The target is a bacterial sugar phosphate isomerase/epimerase.

Target sequence: MKTALFTKLFADRSSEVVADTAAELGFDGIDLLIREGFPATPADAASIESSLRRFAQSPTPVLTATTDMTDVDRYPVDRVLGACAEAGIPTVRVGYWYYDATERYAAVLERARRELAALAEVASRRGITLLVQLHGGTIHSSGALAAALTADTDPGVVGTYIDPGNQSVQDGREDWRLTFDLLGERLRCVGVKNGGWSAGGLRESGQRVWGSDWLGVADGAVAWDDILRHLRERGYGGVLSFHGHYDLPFGQVVDQTRTDLGFVRRIIEEGR

Starting nanobody, numbered sequentially along the chain: EVQLVESGGGLVQAGGSLRLSCVASGIFSRILDLAWYRQPPGNERDWVATIIGGITIYADSVKGRFTVSRDNAKNTLYLQMNSLEPEDTATYYCWDDHWNIWGQGTLVTVSS

Backbone model:
Amino acid sequence: MKTALFTKLFADRSSEVVADTAAELGFDGIDLLIREGFPATPADAASIESSLRRFAQSPTPVLTATTDMTDVDRYPVDRVLGACAEAGIPTVRVGYWYYDATERYAAVLERARRELAALAEVASRRGITLLVQLHGGTIHSSGALAAALTADTDPGVVGTYIDPGNQSVQDGREDWRLTFDLLGERLRCVGVKNGGWSAGGLRESGQRVWGSDWLGVADGAVAWDDILRHLRERGYGGVLSFHGHYDLPFGQVVDQTRTDLGFVRRIIEEGR
Amino acid sequence: EVQLVESGGGLVQAGGSLRLSCVASGIFSRILDLAWYRQPPGNERDWVATIIGGITIYADSVKGRFTVSRDNAKNTLYLQMNSLEPEDTATYYCWDDHWNIWGQGTLVTVSS
């Protein structure tokens, strides 16, 4: 298994600072977010190439890239995947297909399958595997839903990005053993984060309100020790992408990330 | 259930300023990722700005003119809009990534 630092919470830092931080912490590489407003931006090919080159020259190369791309007509898909392929990046996460009840699930699924097929054609030509991440609010928030979305795709071209933290604290809750069984052939990346639920007050109806928060990897409702042992037993060789979703000053995000990586490594390296 | 309510929209002359608010209610958990979007009349929604923890990022069209801030104690996201132009005329929405929840929007009209 290879550990990657996800760059989302480092948007105001240079690639050099991110690479130095990842190397100091002992990450194997980077999950590079390519998004409007970030240092690597889909509309600016030079920004993508510059970021990829910077990390390639560091101890922490880009292991996977993350994008919001869903529609080949709205995003510069060939440009972004081409830059990733040229840099030797094997996997790229696509964007999200949301469900908000203004449109029937069947209609969203039909559009999502069509858009994913078009993305897959570009990815196949570029030798890239696209990743569908399990994420709240989407038609792919659980293993079962992601399996339905990806059913007609080649597992070599369309893989999955399983995210037990998202499933636990958002709307995709499922037995993680079932999720990994359903998606195992497609598994290329695992999102590493954790969280918990707490009870709030009552609505005027008397209905209890519940909320969720992100926590340290060892501190939430996801049993990461069991999941990591399972991944080791299966011989999982893919990416573990660390999502530092902490509302903290930068130094404290780094400190919590160090703790998270230390915990994960201790479990992975048990019995060696 | 989380609800997002925008306010502070209105009519303003070009070169003027407005401050929008987005109040999150029905939740007591920390909201990490919040964004402002806008929908000009007859057009698609466009991204304006995002706050991720303590980090703020902006669309090129609003950089230097708009500022996002957050008051965690009040569960409120703010958008300070300065040097407004007629092209900024739109319905402004806040969006929460965690639950994929949109507010109802607040209309900003910038007259020339």
């Amino acid at each position: 298994m290879k550990t990657a630092l996800f760059t989302k919470l480092f948007a105001d830092r240079s690639s050099e600072v991110v690479a130095d931080t990842a190397a100091e912490l002992g990450f194997d590489g980077i999950d590079l977010l390519i998004r409007e407003g970030f240092p690597a931006t889909p509309a600016d090919a030079a920004s993508i190439e510059s970021s990829l080159r910077r990390f390639a020259q560091s101890p922490t190369p880009v292991l996977t890239a993350t994008t919001d791309m869903t529609d080949v007509d709205r995003y510069p898909v060939d440009r972004v995947l081409g830059a990733c392929a040229e840099a030797g990046i094997p996997t790229v996460r696509v964007g999200y297909w949301y469900y908000d009840a203004t449109e029937r699930y069947a209609a969203v699924l039909e559009r999502a399958r069509r858009e994913l097929a078009a993305l897959a054609e570009v990815a196949s030509r570029r030798g890239i595997t696209l990743l569908v991440q399990l994420h709240g609010g989407t038609i792919h928030s659980s293993g079962a839903l992601a399996a339905a979305l990806t059913a007609d795709t080649d597992p070599g071209v369309v893989g999955t990005y399983i995210d037990p933290g998202n499933q636990s604290v958002q709307d995709g809750r499922e037995d993680w053993r079932l999720t990994f069984d359903l998606l195992g052939e497609r598994l290329r990346c695992v999102g590493v984060k954790n969280g918990g639920w707490s009870a709030g007050g009552l609505r005027e109806s008397g209905q209890r309100v519940w909320g969720s928060d992100w926590l340290g990897v060892a501190d939430g409702a996801v049993a990461w020790d069991d999941i990591l042992r399972h991944l080791r037993e299966r011989g999982y060789g893919g990416v573990l992408s660390f999502h530092g979703h902490y509302d903290l000053p930068f130094g404290q995000v780094v400190d919590q990330t160090r703790t998270d990586l230390g915990f994960v490594r201790r479990i992975i390296e048990e019995g060696r | 259930e989380v609800q997002l309510v925008e306010s502070g929209g209105g009519l303003v002359q070009a070169g003027g300023s407005l401050r929008l608010s987005c109040v999150a209610s029905g939740i007591f958990s920390r909201i990490l990722d919040l964004a402002w979007y806008r929908q000009p009349p007859g057009n698609e929604r466009d991204w304006v700005a995002t706050i991720i923890g303590g980090i703020t990022i902006y669309a090129d069209s609003v950089k230097g003119r708009f500022t996002v801030s957050r008051d965690n104690a009040k569960n409120t996201l703010y958008l300070q809009m300065n040097s407004l132009e007629p092209e900024d005329t739109a319905t402004y929405y806040c969006w929460d990534d965690h639950w994929n929840i949109w507010g109802q929007g607040t209309l900003v009209t910038v007259s020339s």

All structures and binding effects here are computed predictions rather than measurements.

Round 1 makes four substitutions in the binder, I52V, G54A and I57L in CDR2 and D97H in CDR3, which together seem to enhance predicted affinity. D97 only grazes the target, whereas H97 hydrogen-bonds to target R35, lies against Y96 and bonds to Y98 through its backbone. L57 adds target A11 to its F38 contact, the smaller V52 retains only target K8, and A54 stays marginal. The pose also shifts, and binder D33 gains a salt bridge to target R35. No single substitution can take the credit, and all four go forward as the parent sequence.

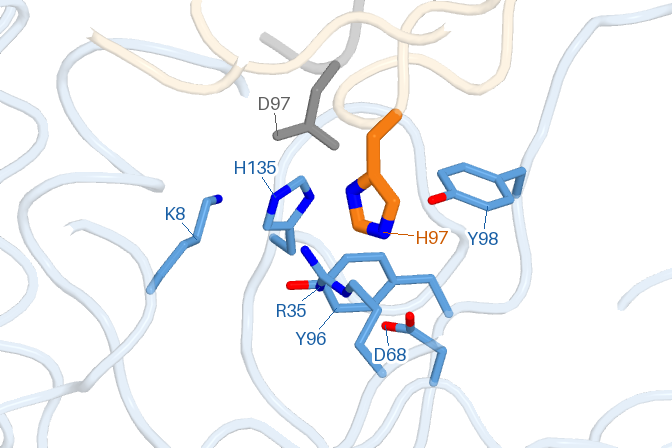
D97H beside target R35, Y96 and Y98, with the old side chain gray, the new one orange and target residues blue. The close-ups each come from a single predicted structure, whose polar contacts are dashed; some don't hold up in repeat predictions, and the text doesn't count them.

Round 2 tries L57M, and the predicted binding verdict is strongly unfavorable. Methionine meets target A11 and F38 just as leucine does, while a backbone hydrogen bond between binder R30 and target S212 disappears. Branched leucine may fit this patch better, but the contacts do little to explain so large a drop. L57 stays.

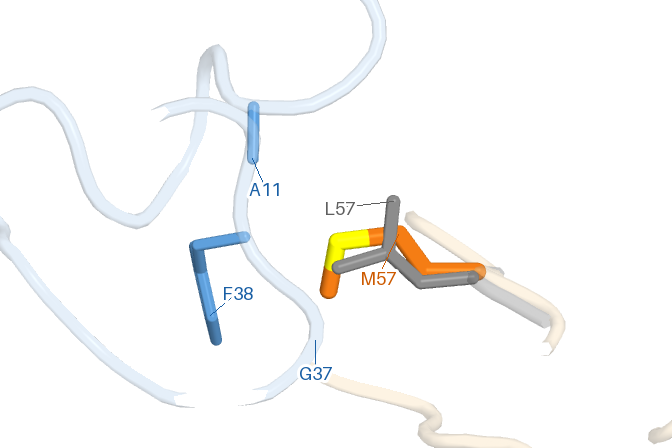
L57M with target A11, G37 and F38.

Round 3 pairs V52L with L57G. The thing to know about this pair is that it is predicted to weaken the interaction greatly. The complex cannot be placed reliably, so there are no new contacts to read. Glycine removes the side chain covering target A11 and F38, and leucine could crowd target K8. Either might be responsible, and neither is kept.

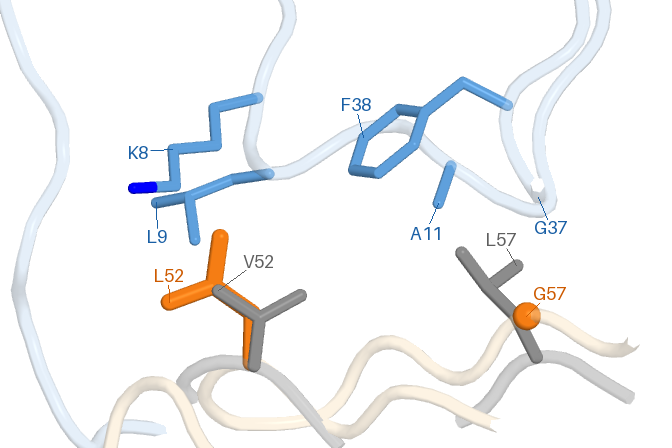
V52L and L57G with target K8, A11 and F38.

Round 4, model output for V52D: severely impaired binding to the target. Valine rests against target K8, and aspartate keeps that contact while adding a salt bridge. However, binder L32 loses target H245 and binder W47 loses target E36. Stripping water from a carboxylate in a partly nonpolar site probably costs more than the ion pair returns. The parent sequence keeps V52.

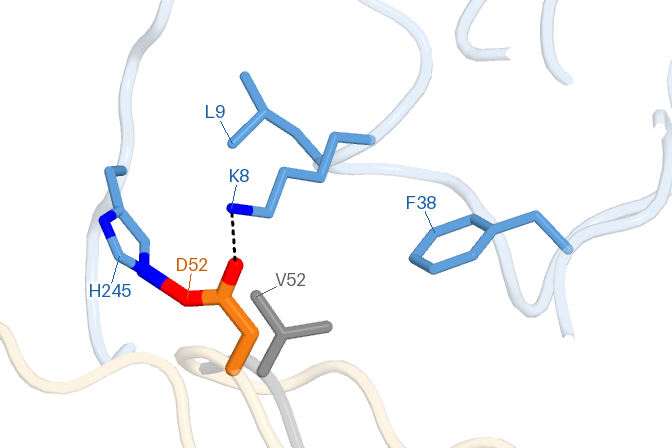
V52D with target K8, L9, F38 and H245.

In round 5, L32R in CDR1 seems to leave predicted affinity intact. Leucine's contacts with target H245 and D247 give way to salt bridges with D213 and D247, and binder R30 loses its backbone bond to target S212. Arginine suits this acidic patch, but the gains and losses apparently cancel, and the substitution is not adopted.

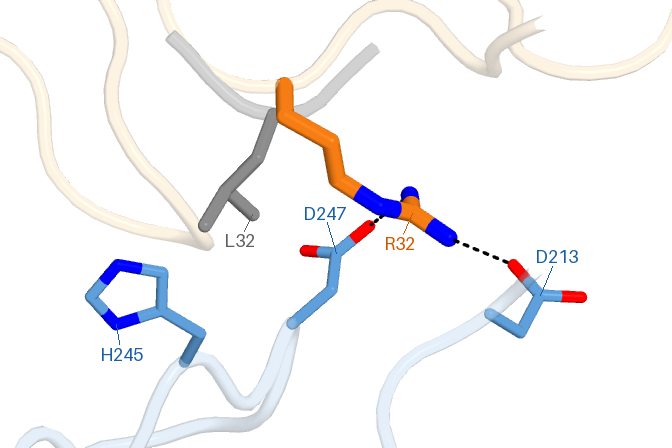
L32R with target D213, H245 and D247.

Looking at round 6, L32D with H97R, the computed verdict is strongly unfavorable. No dependable pose emerges. In the parent geometry, aspartate would sit near target D247, and arginine would replace the histidine bonded to target R35. Both could bring like charges together, though this round cannot separate their effects. Both are dropped.

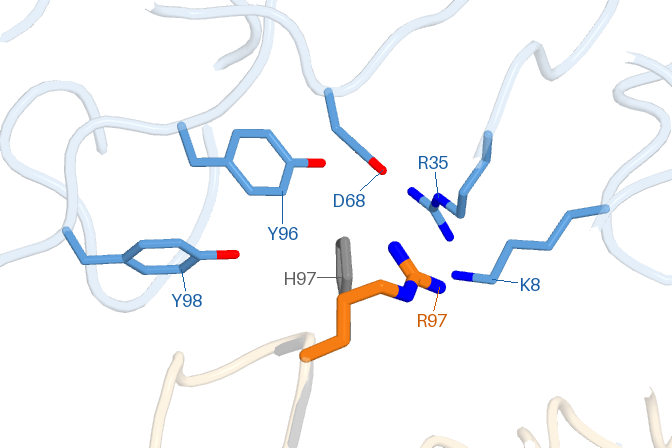
H97R laid onto the parent pose, with target R35, D68, Y96 and Y98.

Round 7 tests L57P, and the thing to know is that it weakens the modelled interaction. Proline keeps target F38 but touches G37 instead of A11. Binder R30 gains contact with target D247 and loses its backbone bond to S212. The shorter reach and constrained backbone of proline may both contribute, and leucine remains.

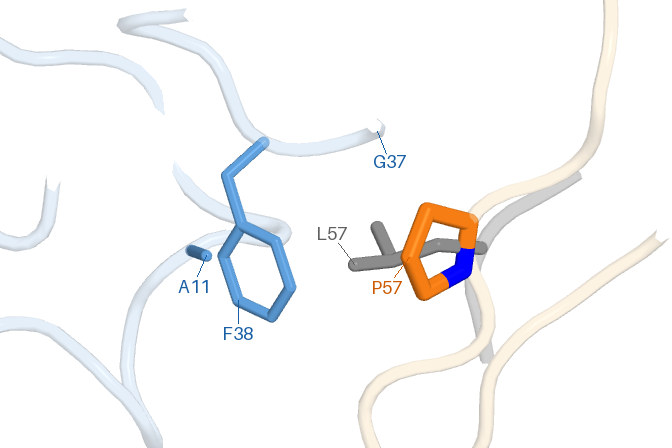
L57P with target A11, G37 and F38.

Round 8, model output for F28L, G53N, A54S and L57P: impaired binding. Where glycine hardly reaches the target, N53 hydrogen-bonds to the backbone of target Y246 and L248. S54 only brushes target D12. Meanwhile, binder positions 28 and 30 lose their backbone bonds to target S212. The set includes the proline that is unfavorable alone, so the separate worth of the other substitutions is unknown. None goes forward.

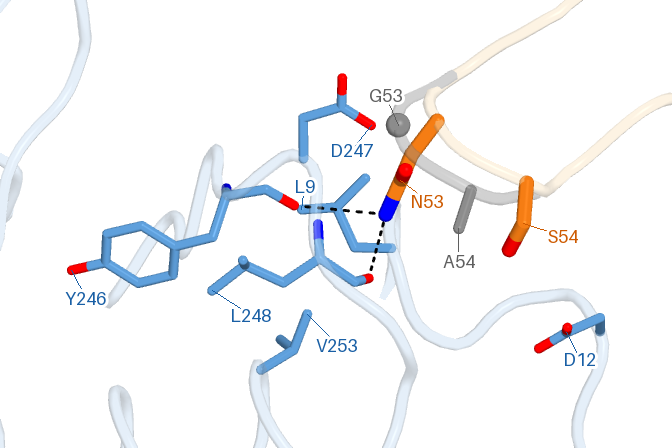
G53N and A54S with target D12, Y246, D247 and L248.

In round 9, I55N with L57F seems to diminish predicted affinity sharply. The variant has no trustworthy placement. In the parent sequence, I55 lies against target L9 and D12, next to the patch that L57 covers. A polar amide may serve that surface poorly, or the phenyl ring may be too bulky. The pair is discarded.

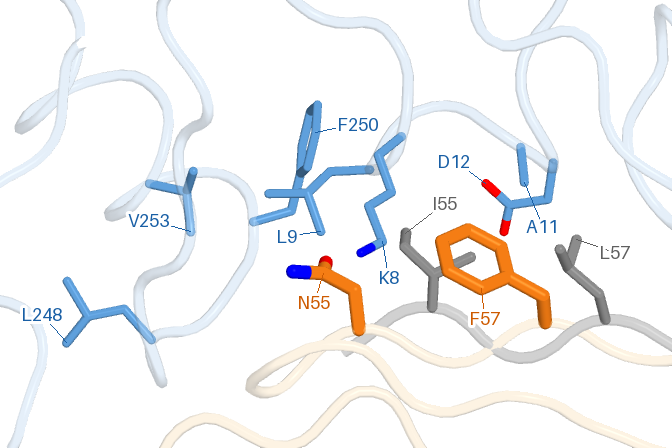
I55N and L57F with target K8, L9, A11 and D12.

Looking at round 10, D33E with I55V, the predicted binding verdict is favorable. E33 preserves the salt bridges that aspartate makes to target K8 and R35, and its extra methylene may allow easier geometry. V55 keeps target L9 and D12 and adds A11. Both substitutions conserve the chemistry while adjusting size, and their contributions cannot be separated. Both enter the parent sequence.

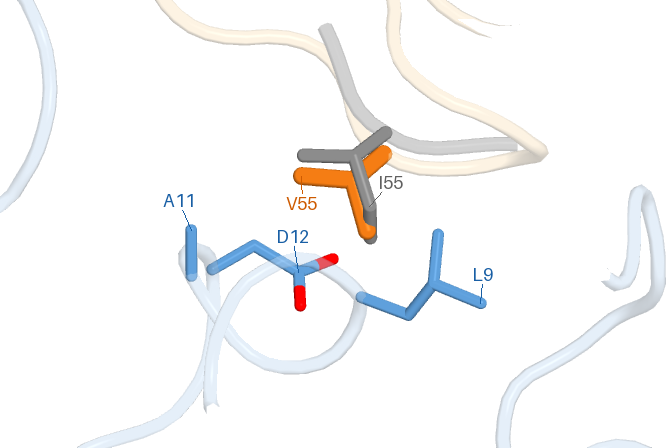
I55V with target L9, A11 and D12.

Round 11 combines L57Y and H98Y. The thing to know is that the pair greatly weakens the predicted interaction. H98 touches target H135, while binder Y98 also reaches target G136, V169 and W214 and hydrogen-bonds to N166. Y57 adds target G37. Elsewhere, binder L32 loses target H245, binder V55 loses target A11, and binder Y37 loses its hydrogen bond to target E36. The large rings may win local contacts by displacing the rest of the interface. Neither is retained.

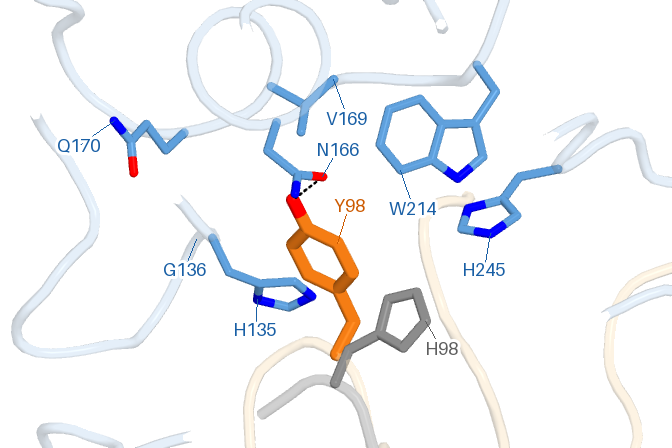
H98Y with target H135, N166, V169 and W214.

Round 12, model output for L32D alone: essentially unaltered binding. Aspartate gives up leucine's contacts with target H245 and D247 and finds no stable partner, and the backbone bonds to target S212 are lost. Neighboring binder I31 appears to compensate by settling against target W214, H245 and Y246. This tolerance points to H97R as the likelier problem in round 6, although the parent sequence has since changed. L32 stays.

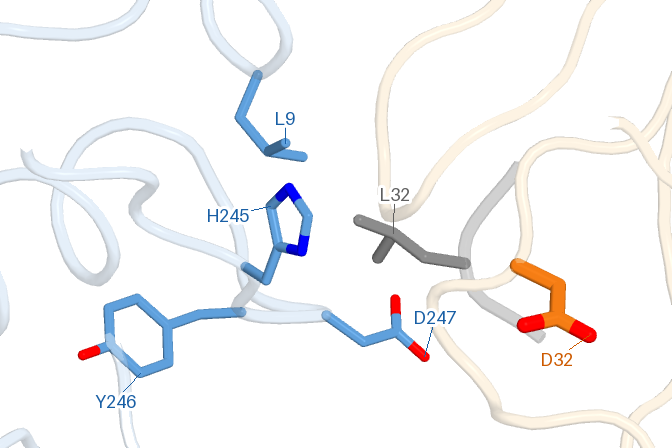
L32D with target L9, H245, Y246 and D247.

In round 13, V52Q seems to diminish computed affinity greatly. Valine in the current parent sequence touches target K8 and F38, and glutamine keeps both while hydrogen-bonding to the K8 backbone. Yet binder V55 loses target L9 and A11, and binder Y37 loses its bond to target E36. As with V52D, a polar group gains an interaction but apparently unsettles the surrounding fit. Valine is kept.

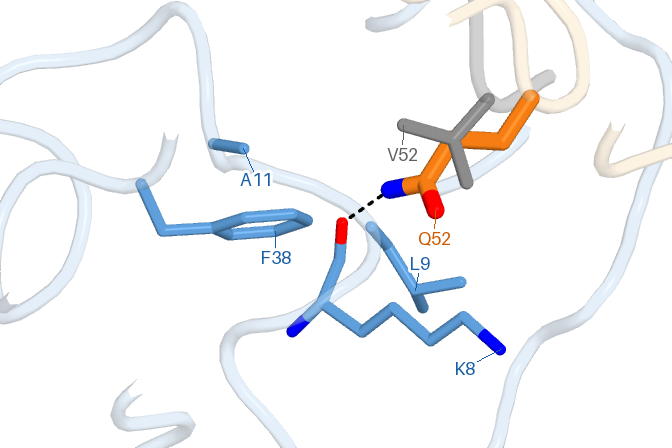
V52Q with target K8, L9, A11 and F38.

Looking at round 14, E33P with L57F, the modelled verdict is strongly unfavorable. The binding geometry is too uncertain to interpret. Proline removes the carboxylate that pairs with target K8 and R35 and may distort the binder backbone. L57F also appears in the poor result of round 9, so the loss cannot be assigned to proline alone. The parent sequence stands.

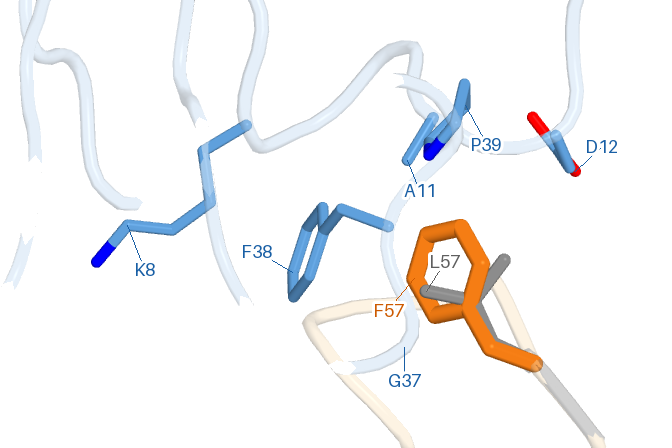
L57F laid onto the parent pose, with target A11, G37 and F38.

Round 15 brings G53L and N100Q, and the thing to know is that they are expected to weaken the interaction. Unlike glycine, L53 presses against target L9, H245, Y246 and D247, while Q100 keeps asparagine's contact with target Y98. Binder R30 loses its backbone bond to target S212, binder L32 loses target D247, and binder H97 loses target Y96. Added bulk at 53 may push the loops out of position, though it is not tested alone. Both substitutions are set aside.

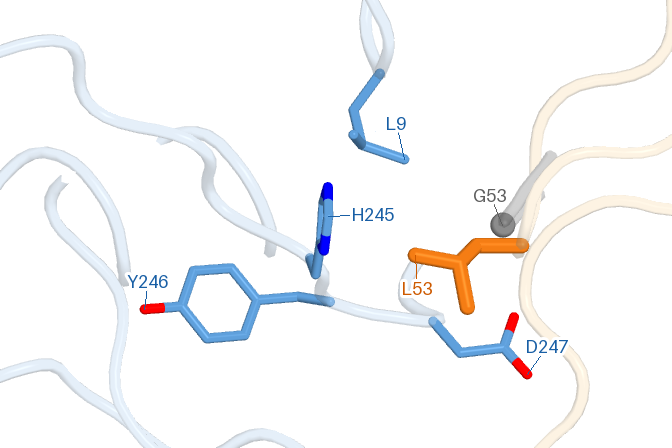
G53L with target L9, H245, Y246 and D247.

Round 16, model output for H98D: improved binding to the target. Aspartate sits against target H135, as histidine does. Binder W99 gains contact with target D171, and binder L32 loses target D247. A small acidic side chain may suit the neighboring target histidine or leave W99 room to settle, but no new salt bridge or hydrogen bond accounts for the gain. D98 joins the parent sequence.

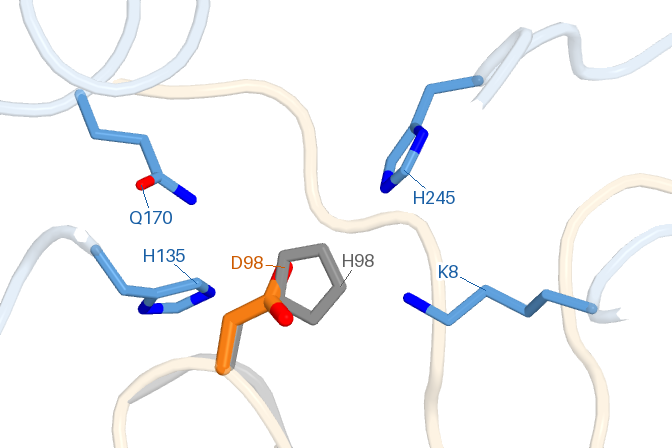
H98D with target K8, H135, Q170 and H245.

In round 17, F28W seems to leave predicted affinity about where it is. Either ring lies against target Q170 and W197, and the backbone bond to target S212 persists. The larger indole finds no additional partner, and F28 is retained.

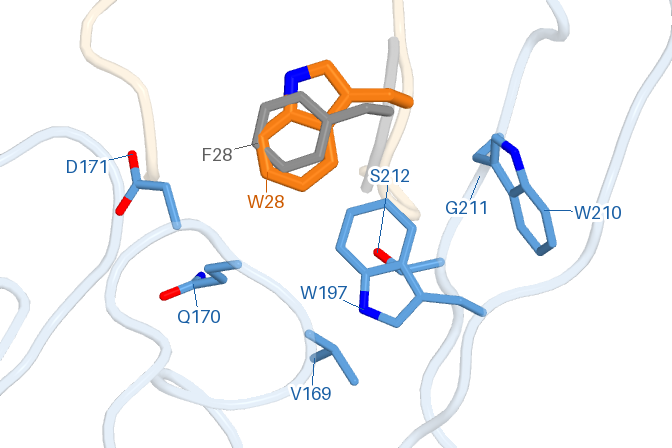
F28W with target Q170, W197 and S212.

The best design is the parent sequence from round 16, carrying D33E, I52V, G54A, I55V, I57L, D97H and H98D. Its predicted binding is far better than that of the starting nanobody, and its interface is modelled with confidence.

Final sequence: EVQLVESGGGLVQAGGSLRLSCVASGIFSRILELAWYRQPPGNERDWVATIVGAVTLYADSVKGRFTVSRDNAKNTLYLQMNSLEPEDTATYYCWDHDWNIWGQGTLVTVSS

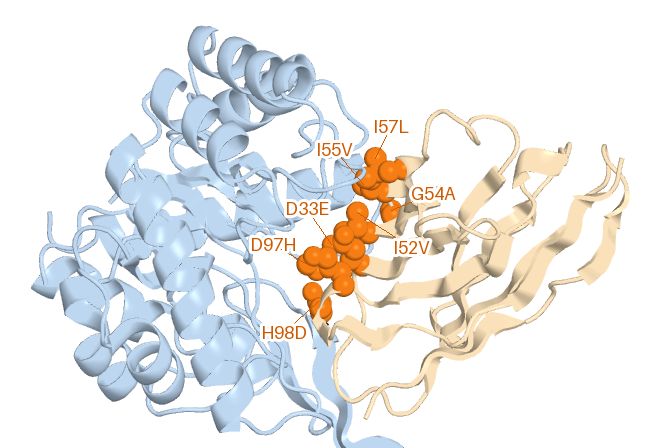
The whole final complex, with the target pale blue, the binder pale orange and side chains that differ from the start as orange spheres.

Against this target, the predictions favor an acidic residue at binder position 33 to bridge target K8 and R35. In CDR3 they favor histidine at 97, hydrogen-bonded to target R35 and D68, and aspartate at 98 beside target H135, with binder W99 and N100 extending the contact. Of the retained substitutions, only H98D shows its benefit in isolation.

In CDR2, the preference is for modest aliphatic side chains over target K8, L9, A11 and F38: valine at 52 and 55, and leucine at 57. In CDR1, either phenylalanine or tryptophan serves at 28, and R30 pairs with target D213 and D247, with both positions bonding to the backbone of target S212. Binder position 32 is permissive, accepting leucine or either charge. The framework contributes too, with Y37 and W47 at target E36, and R70 and N72 at target D247.

The predictions disfavor aspartate or glutamine at 52 and methionine or proline at 57. With less certainty, because they are tested only in combination, they also argue against larger residues at 53, aromatic rings at 57, tyrosine at 98, arginine at 97 and proline at 33. An added salt bridge, hydrogen bond or broader contact is not enough to improve predicted binding when the surrounding fit suffers.